Target, a protein adenylyltransferase from Methanomicrobiales: MPISPTKHMQDTAGILDQLRGMRHELEEQYHVKRIGIFGSYAKKAQTDESDLDLVVEFSRPIGMLAFVHLKDLLSQKFNLRIDLVTPDGLHPLIRDRVMHEVVYA

Starting design, a 74-residue minibinder: PSKPLRELKAFLKAAIDTFSNASLANAPGRDEHYDRFIKKLDEAESVGDIVALIAEVNAVMDAYQAEFWRKHNQ

Predicted structure:
Amino acid sequence: MPISPTKHMQDTAGILDQLRGMRHELEEQYHVKRIGIFGSYAKKAQTDESDLDLVVEFSRPIGMLAFVHLKDLLSQKFNLRIDLVTPDGLHPLIRDRVMHEVVYA
Amino acid sequence: PSKPLRELKAFLKAAIDTFSNASLANAPGRDEHYDRFIKKLDEAESVGDIVALIAEVNAVMDAYQAEFWRKHNQ
């Protein structure tokens, strides 16, 4: 029996594919330069209760309201709690480790 | 304050909390900025006050992000 092709829908590869499919909206409406997965999903250690950890870089400042709207959009898209951060928002002691493990869309 | 204003203030409190813990978490003076934002939110009596507060939050973040990327994009 073939393994479901959606085995990556809640893993890194599936989420990356969905983010790539949203690229126009992310770039045009939110000025996203690049977005990547880190944390449990990047390490393929996620559970059904895991937050989806995303790091995002913007091509221009978007402001507080747009940032919150983007987080909500992604939460709705993936039906997951989203932990959305910028590199500058990562704790300095873990920033290098996190950025090393990021898998970009 | 009217019901729409109270609801807007509640939404903005959540947004300021989210933003402060994500994008402003490491900004110099973060706690002082946060306390000032919450005080201004509590004191806001008009949509104009709210618009001004949003602009102030954005300006603080823009300054921090610009400095961060200036140092890290040498």

The site comprised a hydrophobic target helix bearing M64, L65, F67 and V68, the loop leading into it (P61 to G63), and a neighboring stretch from V85 to R95. Binder helix 1 lay against the target helix, while binder helix 3 ran from target L65 and M64 toward P87 and D88. From a binder loop, N26 hydrogen-bonded to the target backbone at D88, G89 and L90. All structures and binding effects here come from computation, not experiment.

Each mutant was built on, and compared with, the best design up to that point, called the reference.

## Mutant 1: F19M

F19, on binder helix 1, rested against target G63, M64 and F67. Methionine increased predicted affinity, and this mutant became the reference. M19 still touched M64 and F67, while binder M61 moved onto target G63 and M64 and binder T18 left target K71. Removing the ring may have let helix 3 settle closer.

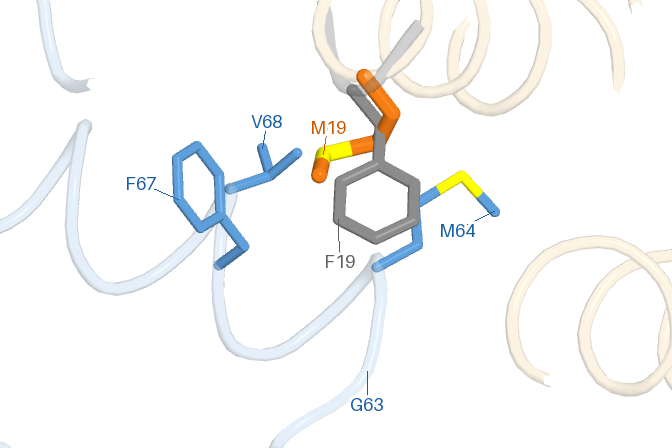
F19M beside target G63, M64, F67 and V68, with the old side chain gray, the new one orange and target residues blue. Only one of the repeated predictions is pictured each time, with dashes for its possible hydrogen bonds; the text counts only contacts that most of the models share.

## Mutant 2: F68M

Near the end of binder helix 3, F68 contacted target P87, D88 and R95. Predicted affinity decreased with methionine, so F68 stayed. M68 reached only D88, and binder D62 and W69 lost target P61 and P87, respectively. This end of the helix may have become less well seated.

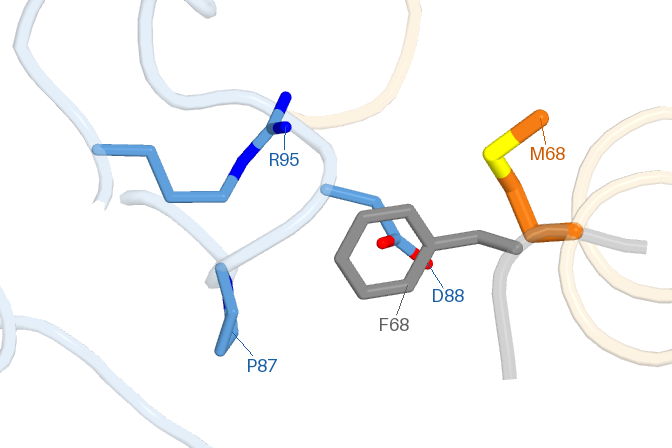
F68M with target P87, D88 and R95.

## Mutant 3: S23V

Binder S23, on helix 1, only grazed target F67, T86 and D88. Valine left predicted affinity essentially unchanged, and the reference stood. Both V23 and binder T18 now met target F67, but these plausible hydrophobic contacts brought no evident benefit.

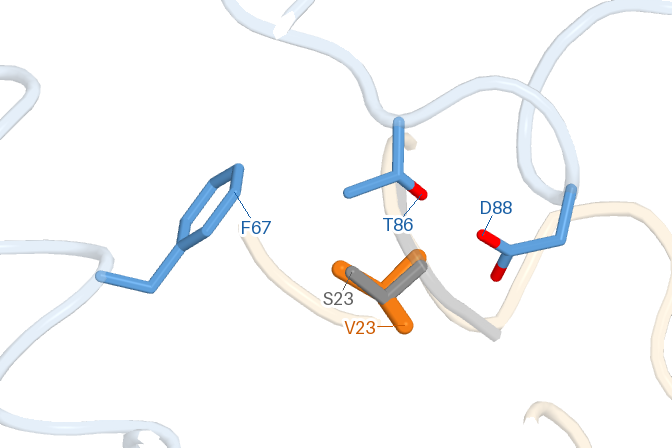
S23V near target F67, T86 and D88.

## Mutant 4: M19V

The binder's M19 lay against target M64 and F67. Shortening it to valine increased predicted affinity, and the mutation was kept. V19 retained both partners, and binder T18 gained contact with F67. A compact hydrophobic side chain probably let the helices fit together more closely.

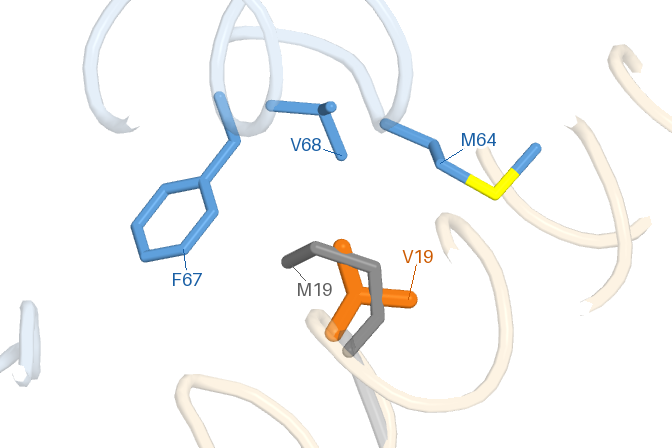
M19V facing target M64, F67 and V68.

## Mutant 5: A22G

The methyl group of binder A22, on helix 1, touched target F67. With glycine, predicted affinity decreased, and alanine was retained. G22 lost F67 and only brushed target G89. The likely costs were the missing nonpolar contact and glycine's tendency to loosen a helix.

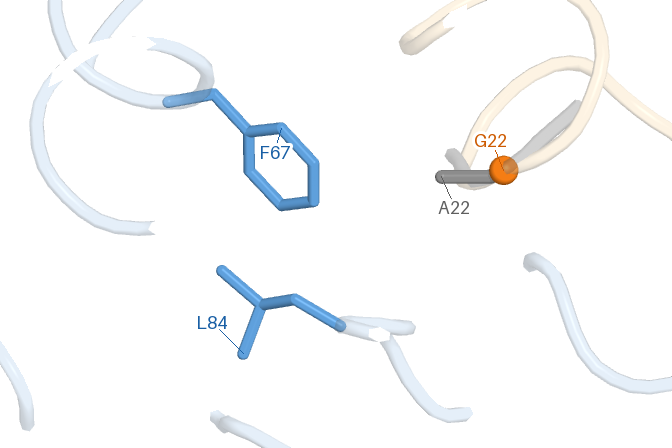
A22G beside target F67 and L84.

## Mutant 6: F68K

Lysine replaced the binder ring that lay against target P87, D88 and R95. The result was a decrease in predicted affinity, leaving the reference as it was. K68 formed a salt bridge with D88, but binder Y64 lost its hydrogen bond to the D88 backbone and binder W69 lost P87. An exposed ion pair apparently did not make up for the disturbance around it.

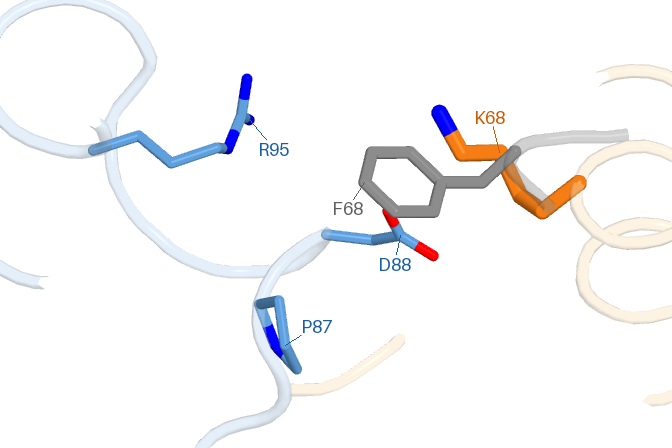
F68K with target P87, D88 and R95.

## Mutant 7: V57W

V57, on binder helix 3, was among the side chains surrounding target M64. Predicted affinity decreased sharply with tryptophan, which was discarded. The complex could not be modelled reliably, so there were no new contacts to read. Most likely the indole was too large for the space around M64.

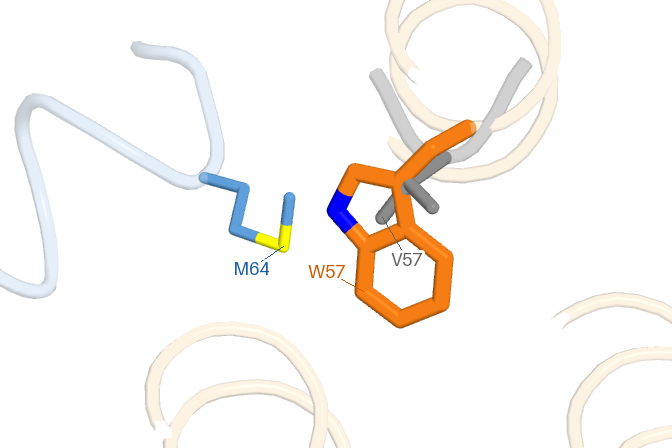
V57W laid onto the reference pose, beside target M64.

## Mutant 8: A22T

Binder A22, in contact with target F67, was enlarged to threonine. This made little difference to predicted affinity, and A22 remained. T22 still touched F67, whereas binder V19 no longer did. The position seemed to accept a slightly larger side chain, at some expense to its neighbor.

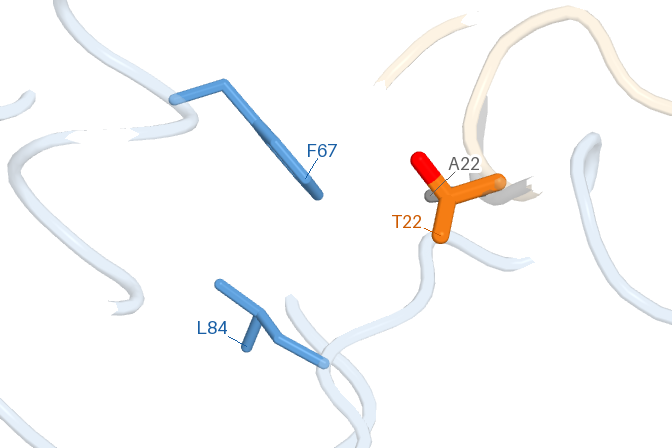
A22T beside target F67 and L84.

## Mutant 9: A15L

On binder helix 1, A15 sat against target M64. Leucine caused a large decrease in predicted affinity and was dropped. L15 reached target M64, L65 and V68, and binder N26 and I54 gained contacts too. However, binder F11 lost target L65, and binder T18 and V19 both lost F67. The leucine probably acted as a wedge, holding the rest of helix 1 off the target.

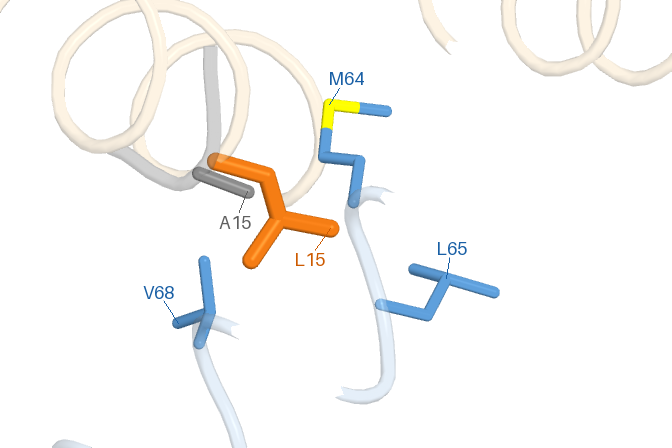
A15L among target M64, L65 and V68.

## Mutant 10: F68Q

Binder F68, still contacting target P87, D88 and R95, was changed to glutamine. Predicted affinity held about level, and the mutation was not adopted. Q68 touched only D88 and binder W69 lost P87, while binder A25 gained target G89 and binder Q65 gained target P61. The ring was evidently dispensable, although the contacts did not clearly explain why glutamine fared better than methionine or lysine.

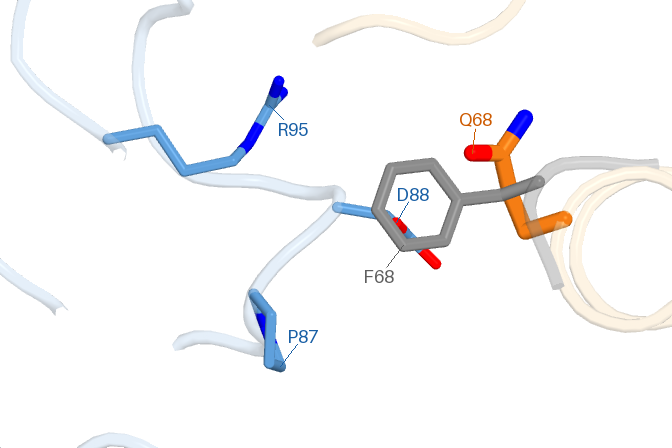
F68Q with target P87, D88 and R95.

## Mutant 11: S23V

Valine again replaced binder S23, which in the V19 reference lay at the fringe of target T86, D88 and G89. This time predicted affinity increased, giving a new reference. V23 met target F67 as before, but helix 3 also adjusted. Binder I54 gained target M64, and binder Q65 touched target P61 and hydrogen-bonded to the I62 backbone, while binder N58 left G63. The two backgrounds differed only at position 19, suggesting that V23 needed the smaller residue a turn away to be useful.

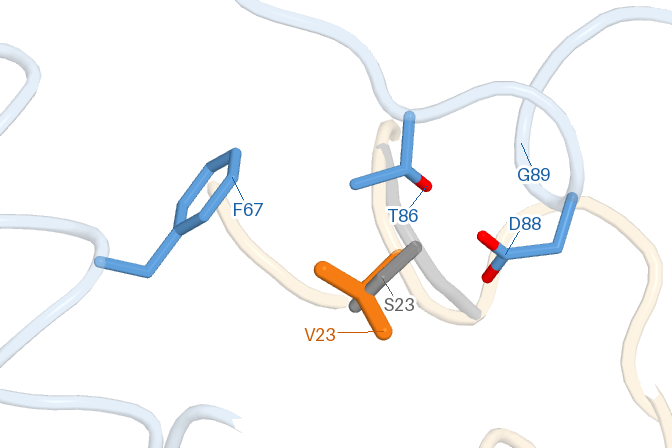
S23V near target F67, T86, D88 and G89.

## Mutant 12: N58R

From binder helix 3, N58 hydrogen-bonded to the backbone of target M64. Arginine greatly decreased predicted affinity and was rejected. R58 lay against target G63 without that bond, and binder I54 lost M64. Backbone amides at the start of a helix need partners, and asparagine probably supplied a cap that the long, positive arginine could not.

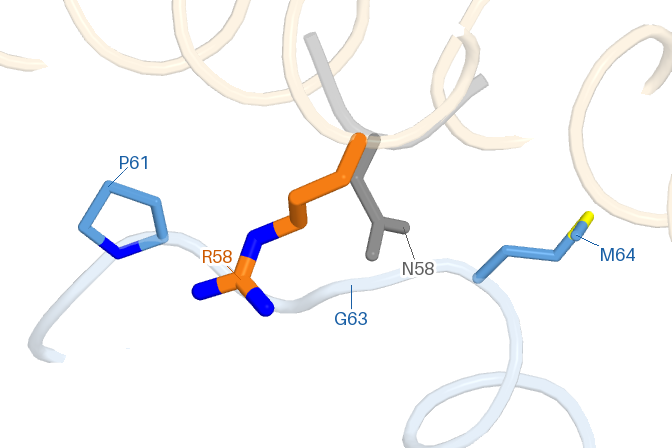
N58R beside target P61, G63 and M64.

## Mutant 13: N58Y

The same binder asparagine, bonded to the target M64 backbone, was replaced by tyrosine. Predicted affinity again decreased steeply, so N58 stayed. Y58 touched target G63 but made no equivalent bond, and binder N26 lost its bond to target G89. Such different replacements faring alike pointed to a need for a short, precisely placed polar group.

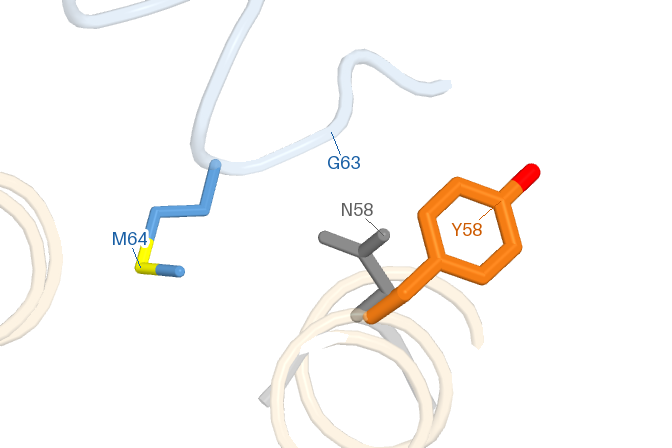
N58Y beside target G63 and M64.

## Mutant 14: I16V+V57K

Binder I16 and V57 contacted target M64 from helices 1 and 3. Mutating both produced no appreciable change in predicted affinity, and neither mutation was kept. V16 maintained the contact, K57 only skimmed M64, and binder F37 gained it as binder I54 lost it. The bond from binder N26 to target G89 also disappeared. A flexible lysine can perhaps bend away where tryptophan cannot, though neither mutation was tested alone.

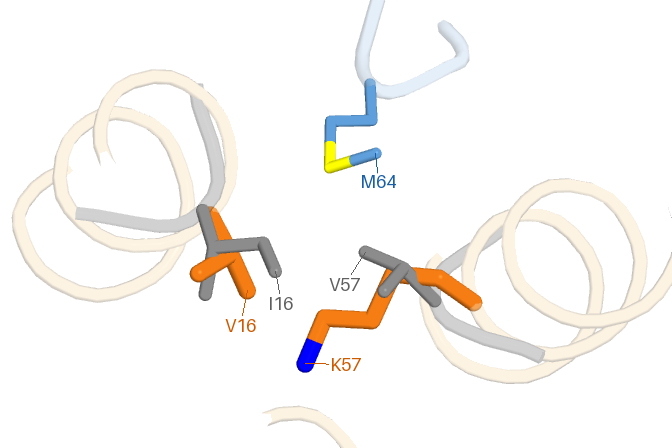
I16V+V57K around target M64.

## Mutant 15: F11Y

F11, on binder helix 1, leaned on target L65 and V68. Predicted affinity was much the same with tyrosine, and the reference kept F11. Y11 made only glancing contact with target L65, V68 and H69. Loosening this edge at no clear cost suggested that it contributed little.

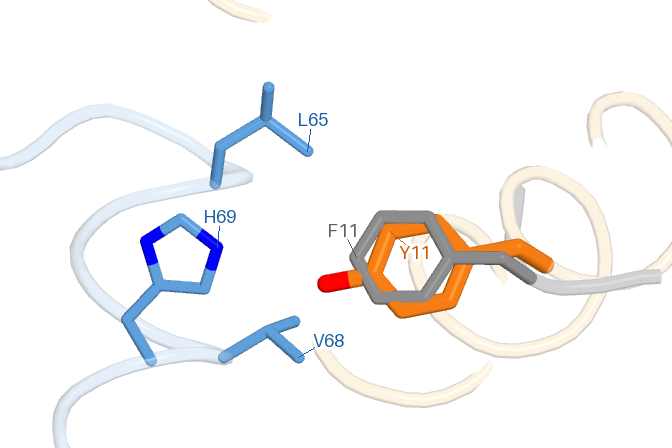
F11Y near target L65, V68 and H69.

## Mutant 16: F68M+W69M

On binder helix 3, F68 contacted target P87, D88 and R95, while W69 scarcely reached target F58. Together the two methionines increased predicted affinity, and both entered the reference. M68 touched only D88, but M69 settled against target R60 and P61. Binder A22 also gained target V85 and hydrogen-bonded through its backbone to T86, although binder N26 lost its bond to G89. Flexible side chains here may have let the whole binder seat differently. F68M alone had been unfavorable on an earlier reference, but W69M was never isolated, so the gain belongs to the pair.

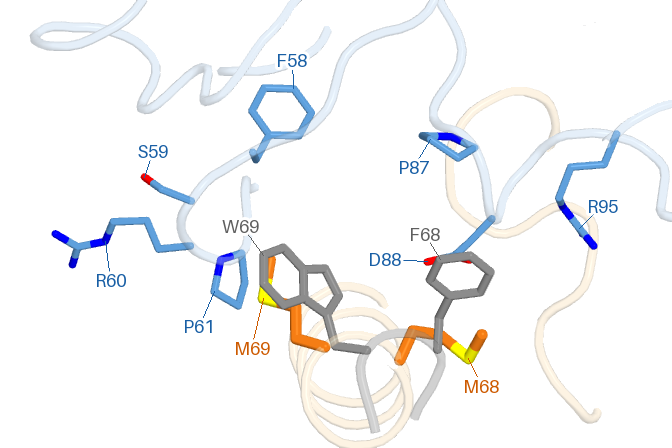
F68M+W69M with target F58 to P61, P87, D88 and R95.

## Mutant 17: L12R

Binder L12, on helix 1, formed part of the hydrophobic wall around target M64. A large decrease in predicted affinity followed the change to arginine, and L12 was retained. No dependable bound structure emerged. A charge here probably disrupted the pocket for M64, the binder's own core, or both.

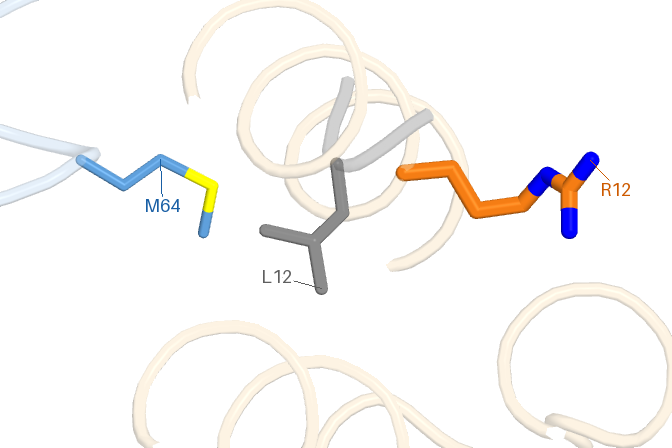
L12R laid onto the reference pose, beside target M64.

## The final design

The best design overall was mutant 16, with predicted affinity far above that of the start. It carried F19V+S23V+F68M+W69M, and its interface was modelled with confidence.

Final sequence: PSKPLRELKAFLKAAIDTVSNAVLANAPGRDEHYDRFIKKLDEAESVGDIVALIAEVNAVMDAYQAEMMRKHNQ

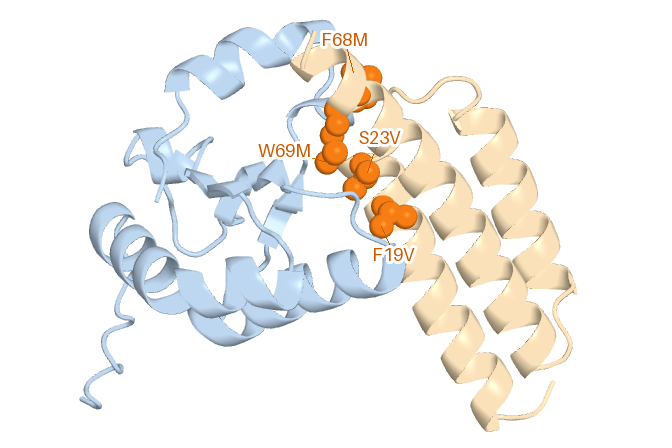
The final complex, with the target pale blue, the binder pale orange and side chains that differ from the start as orange spheres.

## What this target wants

The predictions favor a closely fitted hydrophobic pocket for target M64, built from binder L12, A15, I16, V19, I54, V57 and M61. Target F67 is best met by compact side chains: T18, valine at 19 and 23, and alanine or threonine rather than glycine at 22. Size matters, since leucine at 15 and tryptophan at 57 were both very costly. So was arginine at 12, although lysine at 57 was tolerated alongside I16V.

Around that center, the favored polar contacts go mostly to the target backbone: binder N58 to M64, Q65 to I62, N26 to D88 and L90, Y64 to D88, and the A22 backbone to T86. Of these, N58 has the clearest support and should not be traded for a large residue.

The edges allow more choice. Binder position 11 accepts phenylalanine or tyrosine, and at 68 and 69 the predictions favor paired methionines, whereas a lysine at 68 pairing with target D88 is best avoided.